Researcher: The target is a DUF4178 domain-containing protein from Chryseobacterium, possibly just one domain of it, and the binder is a 66-residue minibinder.

Target: MMSIFNFFSNLFSKKNNFPNATDLETFQPLTDDNLDGWEKEQLLRTNELEIKVKDRFVNLIRSKNNRLKFSWDSGNDEAFLNFEGYENTFDNEEFWELEEYLILKLEIPDAGEFEMHGEGFLMIENNKVVANFWSTLRFMEDYDEEKEEEIWSEAETEKKIEKLFQI

Starting binder: MRKLSTAEQLRLLLANHQQALQALREQARDRGFSREEQREYLRENRGGPTERFKTAFREVLREAKQ

Computed backbone of the complex, before any changes:
């Protein structure tokens, strides 16, 4: 049986002739030895994005009387957020940074065979930005190999209140 | 090679898949895509990684049941 390490090593081989091979070749496969480092780097990335976007978030929330409705749909290798109303900026990169920050900060899952919808509010309380949200999750619980059938289940998460940052 | 628990195998598998998806998102961002264009770009370019992830994920679950 091919090991998980060998499986991912083939994805990132240096001798790939496809048009996207250069981008794939710049990423070393994650192994047991470097996974913790990569996860710590994701936290650092989240913190860097936070510094970059925090003033825009505060301004956006204040424009909605300190209470901005948001929602997301994620799963099947996608995650997309929506804010109350239409886009809050005309610059796609600025929206991407806000979206990416929330996905990382709230740990919104995107990878894998599931469907999630979440919603809630971004609020300013006591000079802090907080998120108050809940979600529903539909996921593949099992796979019946004999029938080649996916078995799906559904769940709701509890409402959560999470501090994003101090203003 | 070390023996990994089921949880460790799933964590590693998901992290590698997330890394591949993150690379695709960064490519779309570098090109300035709209939300719809990003969705299209990911769907056009994630096929192989997604199928390999599905296969590996199912295999880990099957072995855990054994």
């Amino acid at each position: 049986m091919m090991s998980i390490f060998n499986f991912f090593s083939n994805l990132f081989s240096k001798k790939n002739n496809f048009p996207n091979a250069t981008d794939l070749e710049t990423f070393q496969p994650l192994t047991d030895d470097n996974l913790d480092g990569w996860e710590k780097e994701q936290l650092l990335r989240t913190n860097e994005l936070e510094i970059k976007v925090k003033d825009r978030f505060v301004n956006l929330i204040r424009s909605k009387n300190n209470r901005l409705k948001f929602s997301w749909d994620s799963g099947n290798d996608e995650a997309f957020l929506n804010f109350e109303g239409y886009e809050n900026t005309f610059d796609n990169e600025e929206f991407w940074e806000l979206e990416e920050y929330l996905i990382l900060k709230l740990e919104i899952p995107d990878a894998g065979e599931f469907e999630m919808h979440g919603e809630g509010f971004l609020m300013i309380e006591n000079n802090k930005v907080v998120a108050n949200f809940w979600s529903t999750l539909r996921f593949m619980e099992d796979y019946d190999e004999e029938k080649e059938e996916e078995i799906w289940s559904e769940a709701e998460t509890e409402k959560k209140i999470e501090k994003l940052f101090q203003i | 090679m070390r023996k990994l628990s089921t949880a460790e195998q799933l964590r590693l598998l998901l992290a590698n898949h997330q890394q591949a998806l993150q690379a695709l998102r960064e490519q779309a961002r570098d090109r300035g895509f709209s939300r719809e264009e990003q969705r299209e770009y990911l769907r056009e370019n994630r096929g192989g990684p997604t199928e390999r992830f599905k296969t590996a994920f199912r295999e880990v679950l099957r072995e855990a049941k054994q």

Where does it sit?

Modeller: Its two helices lie across an acidic surface that includes the target's Asp36, Glu39, Asp77, Asp110 and Glu113, interspersed with hydrophobic residues such as Leu30, Trp38 and Met140. Every structure and every gain, loss or tie discussed here is computed, not measured.

Researcher: What does a round with R11Q and N16M do?

Modeller: It is predicted to impair binding severely, and no reliable complex emerges. The binder's Arg11 forms salt bridges with the target's Asp36 and Glu39, while its Asn16 hydrogen-bonds to the target's Leu30 backbone. Glutamine lacks the charge and methionine the hydrogen-bond donor, so either could be responsible.

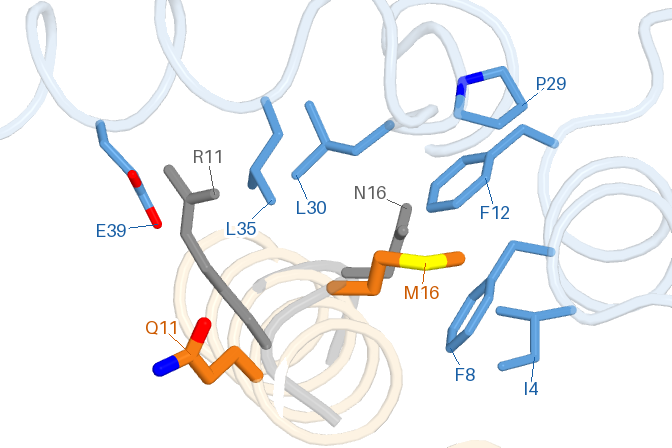
R11Q and N16M overlaid on the earlier pose, with old side chains gray, new ones orange and target residues, including Leu30, Leu35 and Glu39, blue. Dashes in these pictures mark polar contacts in a single prediction; the text follows the consensus of the predictions, so the two can differ.

Researcher: And K65H?

Modeller: Predicted binding is essentially unchanged. Histidine only grazes the target's Asp142, where lysine forms a salt bridge, so that pairing near the binder's end seems dispensable.

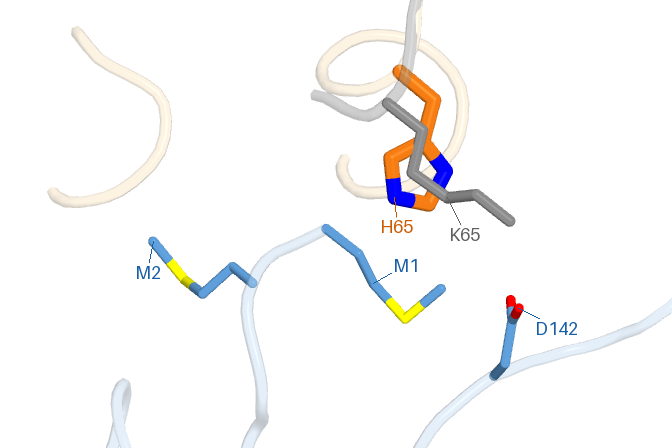
K65H near the target's Met1 and Asp142, with the old binder overlaid on the new pose.

Researcher: How about L12F with Q18L?

Modeller: The pair underperforms badly in silico, with no trustworthy placement. The binder's Leu12 nestles against the target's Leu30, Thr31 and Leu35, where phenylalanine may be too bulky. Leucine at 18 also puts a nonpolar group near the target's Asp110, and the effects cannot be separated.

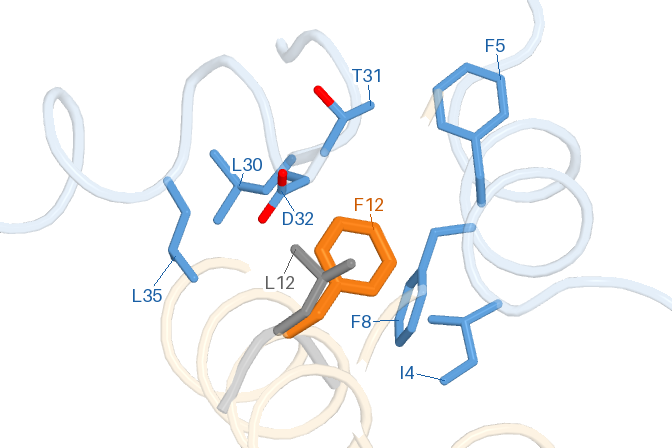
L12F overlaid on the earlier pose, by the target's Leu30, Thr31 and Leu35.

Researcher: What about A23R and R52V?

Modeller: They tie with the starting design in silico. Position 23 trades contact with the target's Phe27 for a brush with Thr26, while Val52 newly touches the target's Leu11.

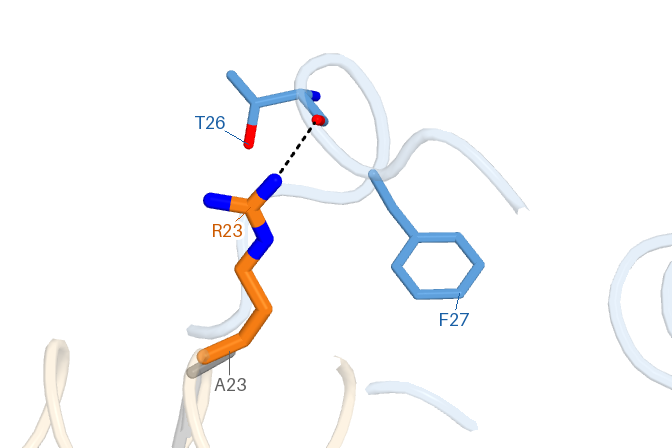
A23R beside the target's Thr26 and Phe27.

Researcher: Does F57V matter?

Modeller: It is predicted to be about neutral. Neither side chain engages the target consistently, and although the binder resettles, its altered contacts elsewhere have little net effect.

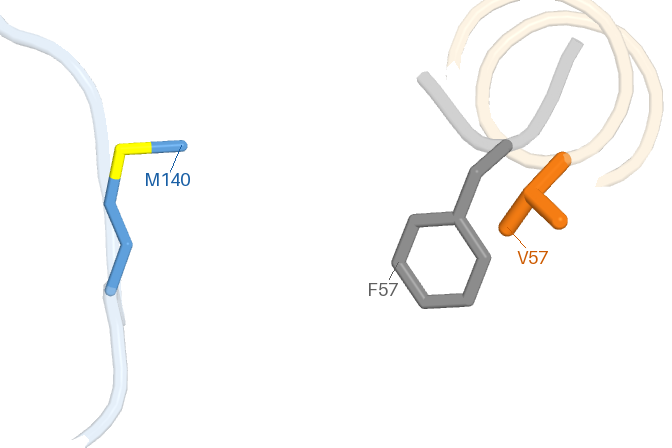
F57V near the target's Met140.

Researcher: What happens with Q18K?

Modeller: It is predicted to improve binding and becomes the running best. Glutamine hardly reaches the target, whereas lysine rests against its Trp38 and Ala111 and forms a salt bridge with Asp110. A hydrocarbon stem with a positive tip seems well matched here. As the binder adjusts, its Arg25 also gains hydrogen bonds to the backbone of the target's Asp77 and Asp110.

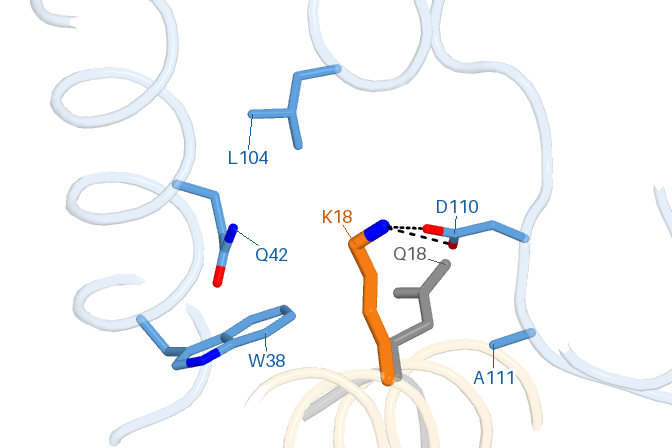
Q18K among the target's Trp38, Asp110 and Ala111.

Researcher: Building on that, L13V and R46A?

Modeller: Predicted binding holds roughly steady. Position 13 has little contact to lose, but Ala46 gives up a salt bridge to the target's Asp77 and a hydrogen bond to its Asn76 backbone. The contacts don't explain why this costs so little.

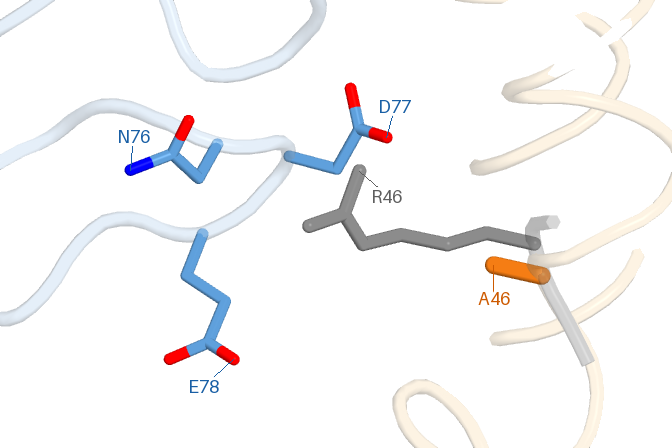
R46A by the target's Asn76, Asp77 and Glu78.

Researcher: Take L12I, L13V, K18Q and R35V together.

Modeller: That set underperforms the running best in silico. Reverting to Gln18 removes the lysine's contacts, a likely contributor given its earlier benefit. Val35 also loses the salt bridge to the target's Glu99 and the hydrogen bond to its Leu81 backbone. Ile12 moves from the target's Leu30 and Leu35 toward Asp32, and Val13 makes no lasting contact.

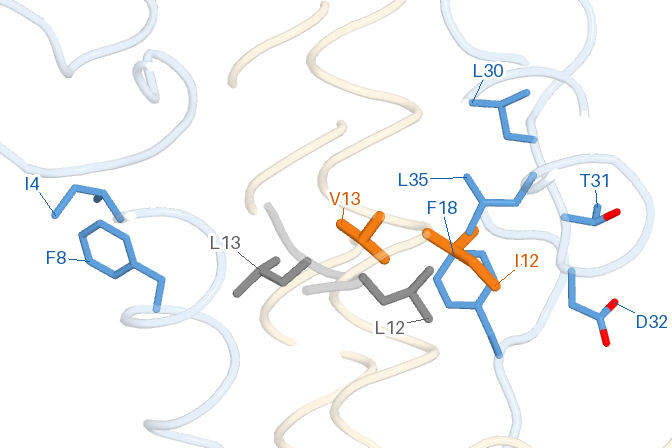
L12I and L13V near the target's Leu30, Thr31, Asp32 and Leu35.

Researcher: And L12I with Q19R, E26A and K54R?

Modeller: This combination outperforms in silico, and the new running best keeps all four. Arg19 retains contact with the target's Leu30 and Trp38, adds Phe27 and hydrogen-bonds to the Gln28 backbone. Arg54 forms a salt bridge with the target's Glu113. Ile12 lies against the target's Thr31 and Asp32, while position 26 stays unengaged. The arginines are plausible contributors, though neither is isolated.

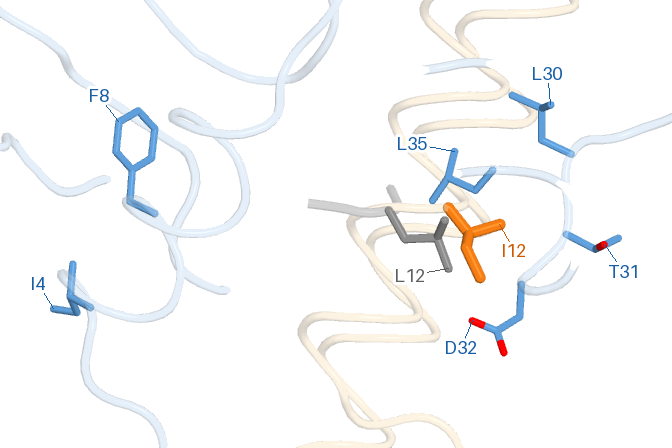
L12I beside the target's Thr31, Asp32 and Leu35.

Researcher: What comes of R31L and F33Y?

Modeller: No real difference in binding is predicted. Position 31 has no regular partner either way, and the binder's Phe33 only skims the target's Asn92 and Trp96, so little is lost when tyrosine fails to engage them.

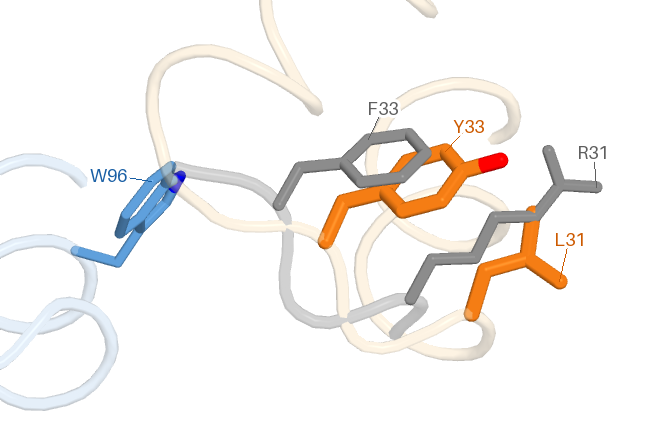
F33Y and R31L with the target's Trp96.

Researcher: Consider L4Q, L14M, R19M and F53V.

Modeller: Together they are predicted to impair binding sharply. Met19 loses the target's Phe27 and the hydrogen bond to its Gln28 backbone, and Val53 no longer reaches the target's Gly112. Gln4 gains a hydrogen bond to the target's Asp32, and Met14 preserves contact with its Ala111, making positions 19 and 53 the likelier causes.

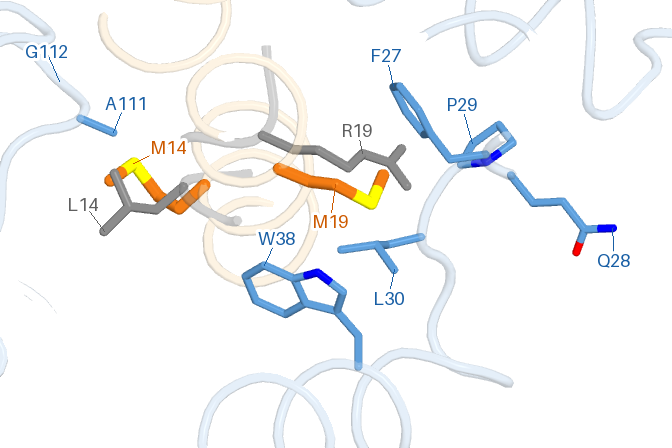
R19M and L14M with the target's Phe27, Gln28, Trp38 and Ala111.

Researcher: L10K on its own?

Modeller: It matches the running best in silico. Neither residue holds onto the target, so the extra positive charge finds no partner.

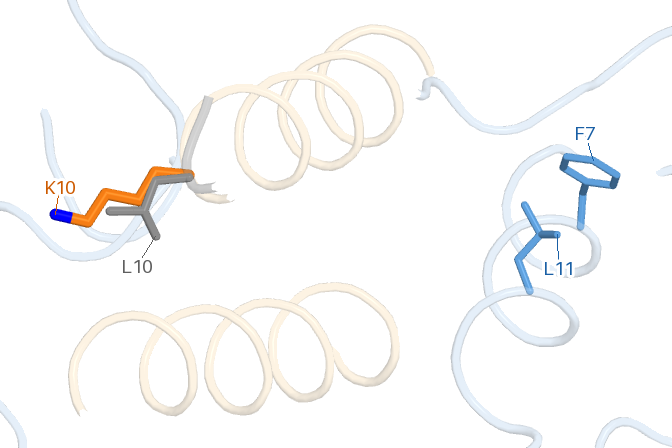
L10K near the target's Phe7 and Leu11.

Researcher: How do Q22L and R46T fare?

Modeller: They underperform in silico. Leu22 cannot make glutamine's hydrogen bond to the target's Gln42, and Thr46 loses the target's Asn76 and Asp77. Since alanine at 46 is tolerated in an earlier round, suspicion leans toward position 22.

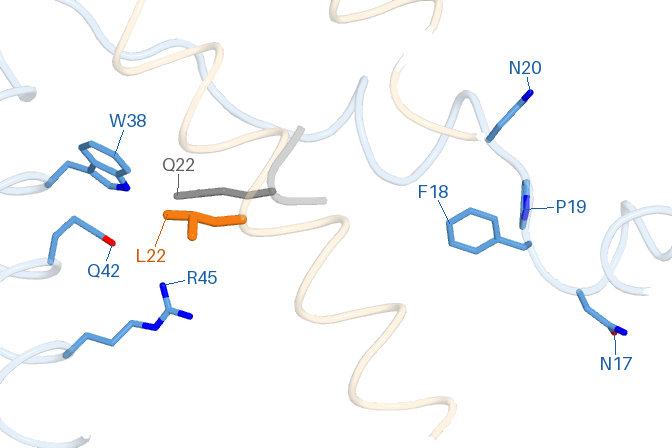
Q22L by the target's Trp38, Gln42 and Arg45.

Researcher: What about A28M with R54Q?

Modeller: This pair is predicted to impair binding. Met28 picks up the target's Pro19, while Gln54 still touches the target's Glu113 but cannot form a salt bridge. Losing that charge may matter, although the binder also moves and its Arg46 lets go of the target's Asn76 and Asp77.

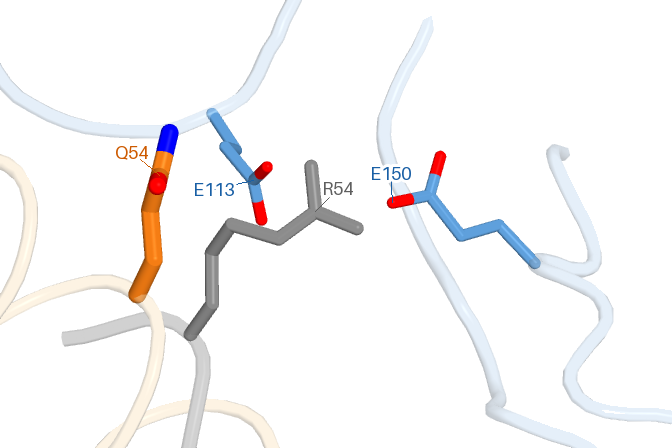
R54Q with the target's Glu113 and Glu150.

Researcher: And R19E, A28D, T50A and R58M?

Modeller: The variant underperforms drastically in silico, leaving no dependable complex. It removes Arg19's hydrogen-bond donors, Thr50's hydroxyl, which bonds to the target's Asp77, and Arg58's charge, which pairs with the target's Glu150. Adding negative charge against an acidic target probably compounds the damage, but no single mutation can be blamed.

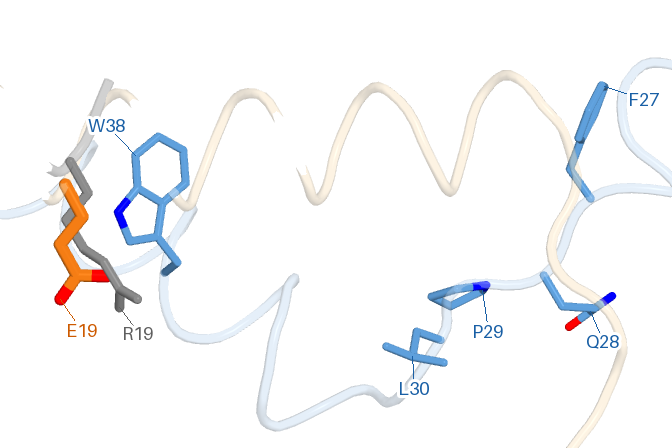
R19E by the target's Phe27, Gln28, Leu30 and Trp38.

Researcher: What do R31L and F57Y do?

Modeller: They are predicted to improve binding, and both join the running best. By now the binder's Phe57 rests on the target's Met140. Tyrosine keeps that contact and adds a hydrogen bond to the Met140 backbone, which its hydroxyl makes possible. Leu31 remains unengaged and is also in an earlier tie, so Tyr57 is the likelier source of the gain.

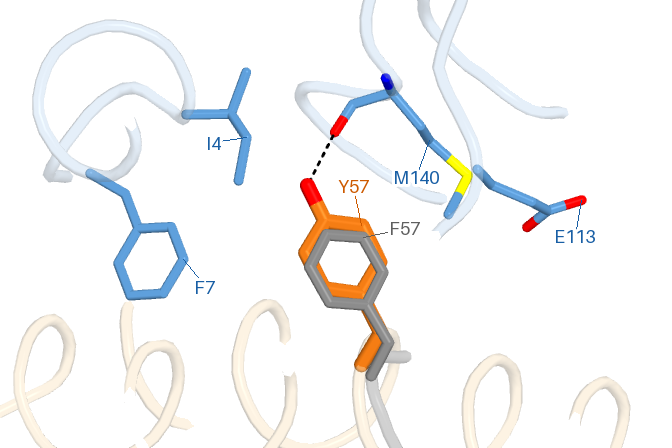
F57Y beside the target's Glu113 and Met140.

Researcher: How does A15M compare?

Modeller: It underperforms in silico. Alanine sits against the target's Trp38, whereas methionine touches its Leu35 instead. The binder shifts and its Arg11 loses the salt bridge to the target's Asp36, suggesting that the longer side chain doesn't fit comfortably.

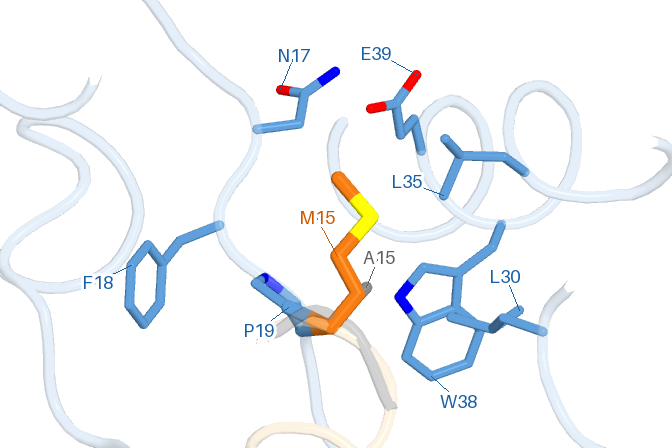
A15M among the target's Leu35, Trp38 and Glu39.

Researcher: And R35L with Q38H?

Modeller: The two are predicted to impair binding. Leu35 meets the target's Tyr86, Phe95 and Trp96, but sacrifices arginine's salt bridge to Glu99 and hydrogen bond to the Phe90 backbone. The binder's His38 keeps glutamine's contact with the target's Trp96. Hydrophobic contact may be a poor substitute at 35, though that mutation isn't isolated.

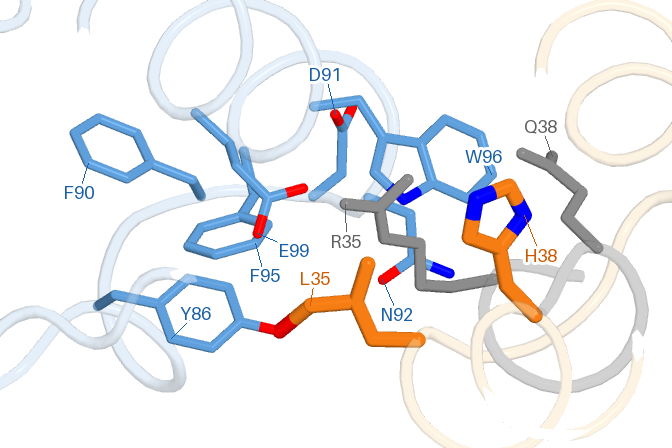
R35L and Q38H near the target's Phe90, Phe95, Trp96 and Glu99.

Researcher: Which design comes out best overall?

Modeller: The one carrying L12I, Q18K, Q19R, E26A, R31L, K54R and F57Y. It far outperforms the starting design in silico, with a confidently modelled interface.

Final binder: MRKLSTAEQLRILLANHKRALQALRAQARDLGFSREEQREYLRENRGGPTERFRTAYREVLREAKQ

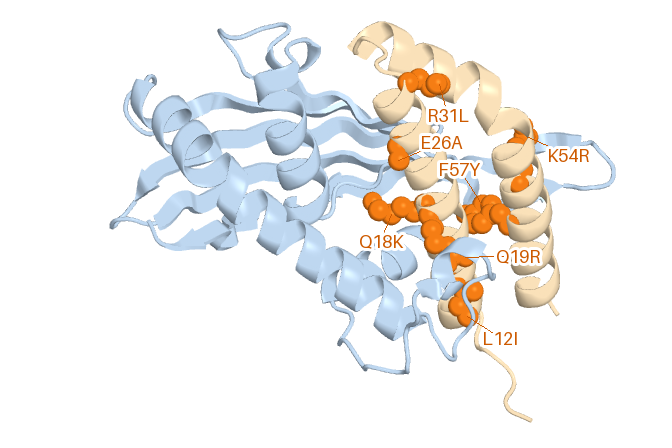
The final complex, with the target pale blue, the binder pale orange and side chains that differ from the start as orange spheres.

Researcher: So what does this target want from a binder?

Modeller: The predictions favor positive side chains placed where they reach a partner. Lys18, between the target's Trp38 and Asp110, has the clearest support. Combined mutations also point to the binder's Arg11, Arg35, Arg54 and Arg58, facing the target's Asp36 and Glu39, Glu99, Glu113 and Glu150 respectively. Charges at binder positions 10, 46 and 65 seem to matter less.

They also favor hydrogen-bond donors: the binder's Asn16, Arg19, Arg25 and Tyr57 reach the target's backbone, while its Gln22 and Thr50 bond to the target's Gln42 and Asp77. For close packing, they favor a small alanine at binder position 15, and probably leucine or isoleucine at 12 and phenylalanine at 53.

The changes to avoid, on these predictions, are extra bulk at 15 and possibly 12, new acidic residues, and nonpolar replacements for the polar groups at 16, 18, 19, 22 and 35, though most of those warnings rest on mutations made together.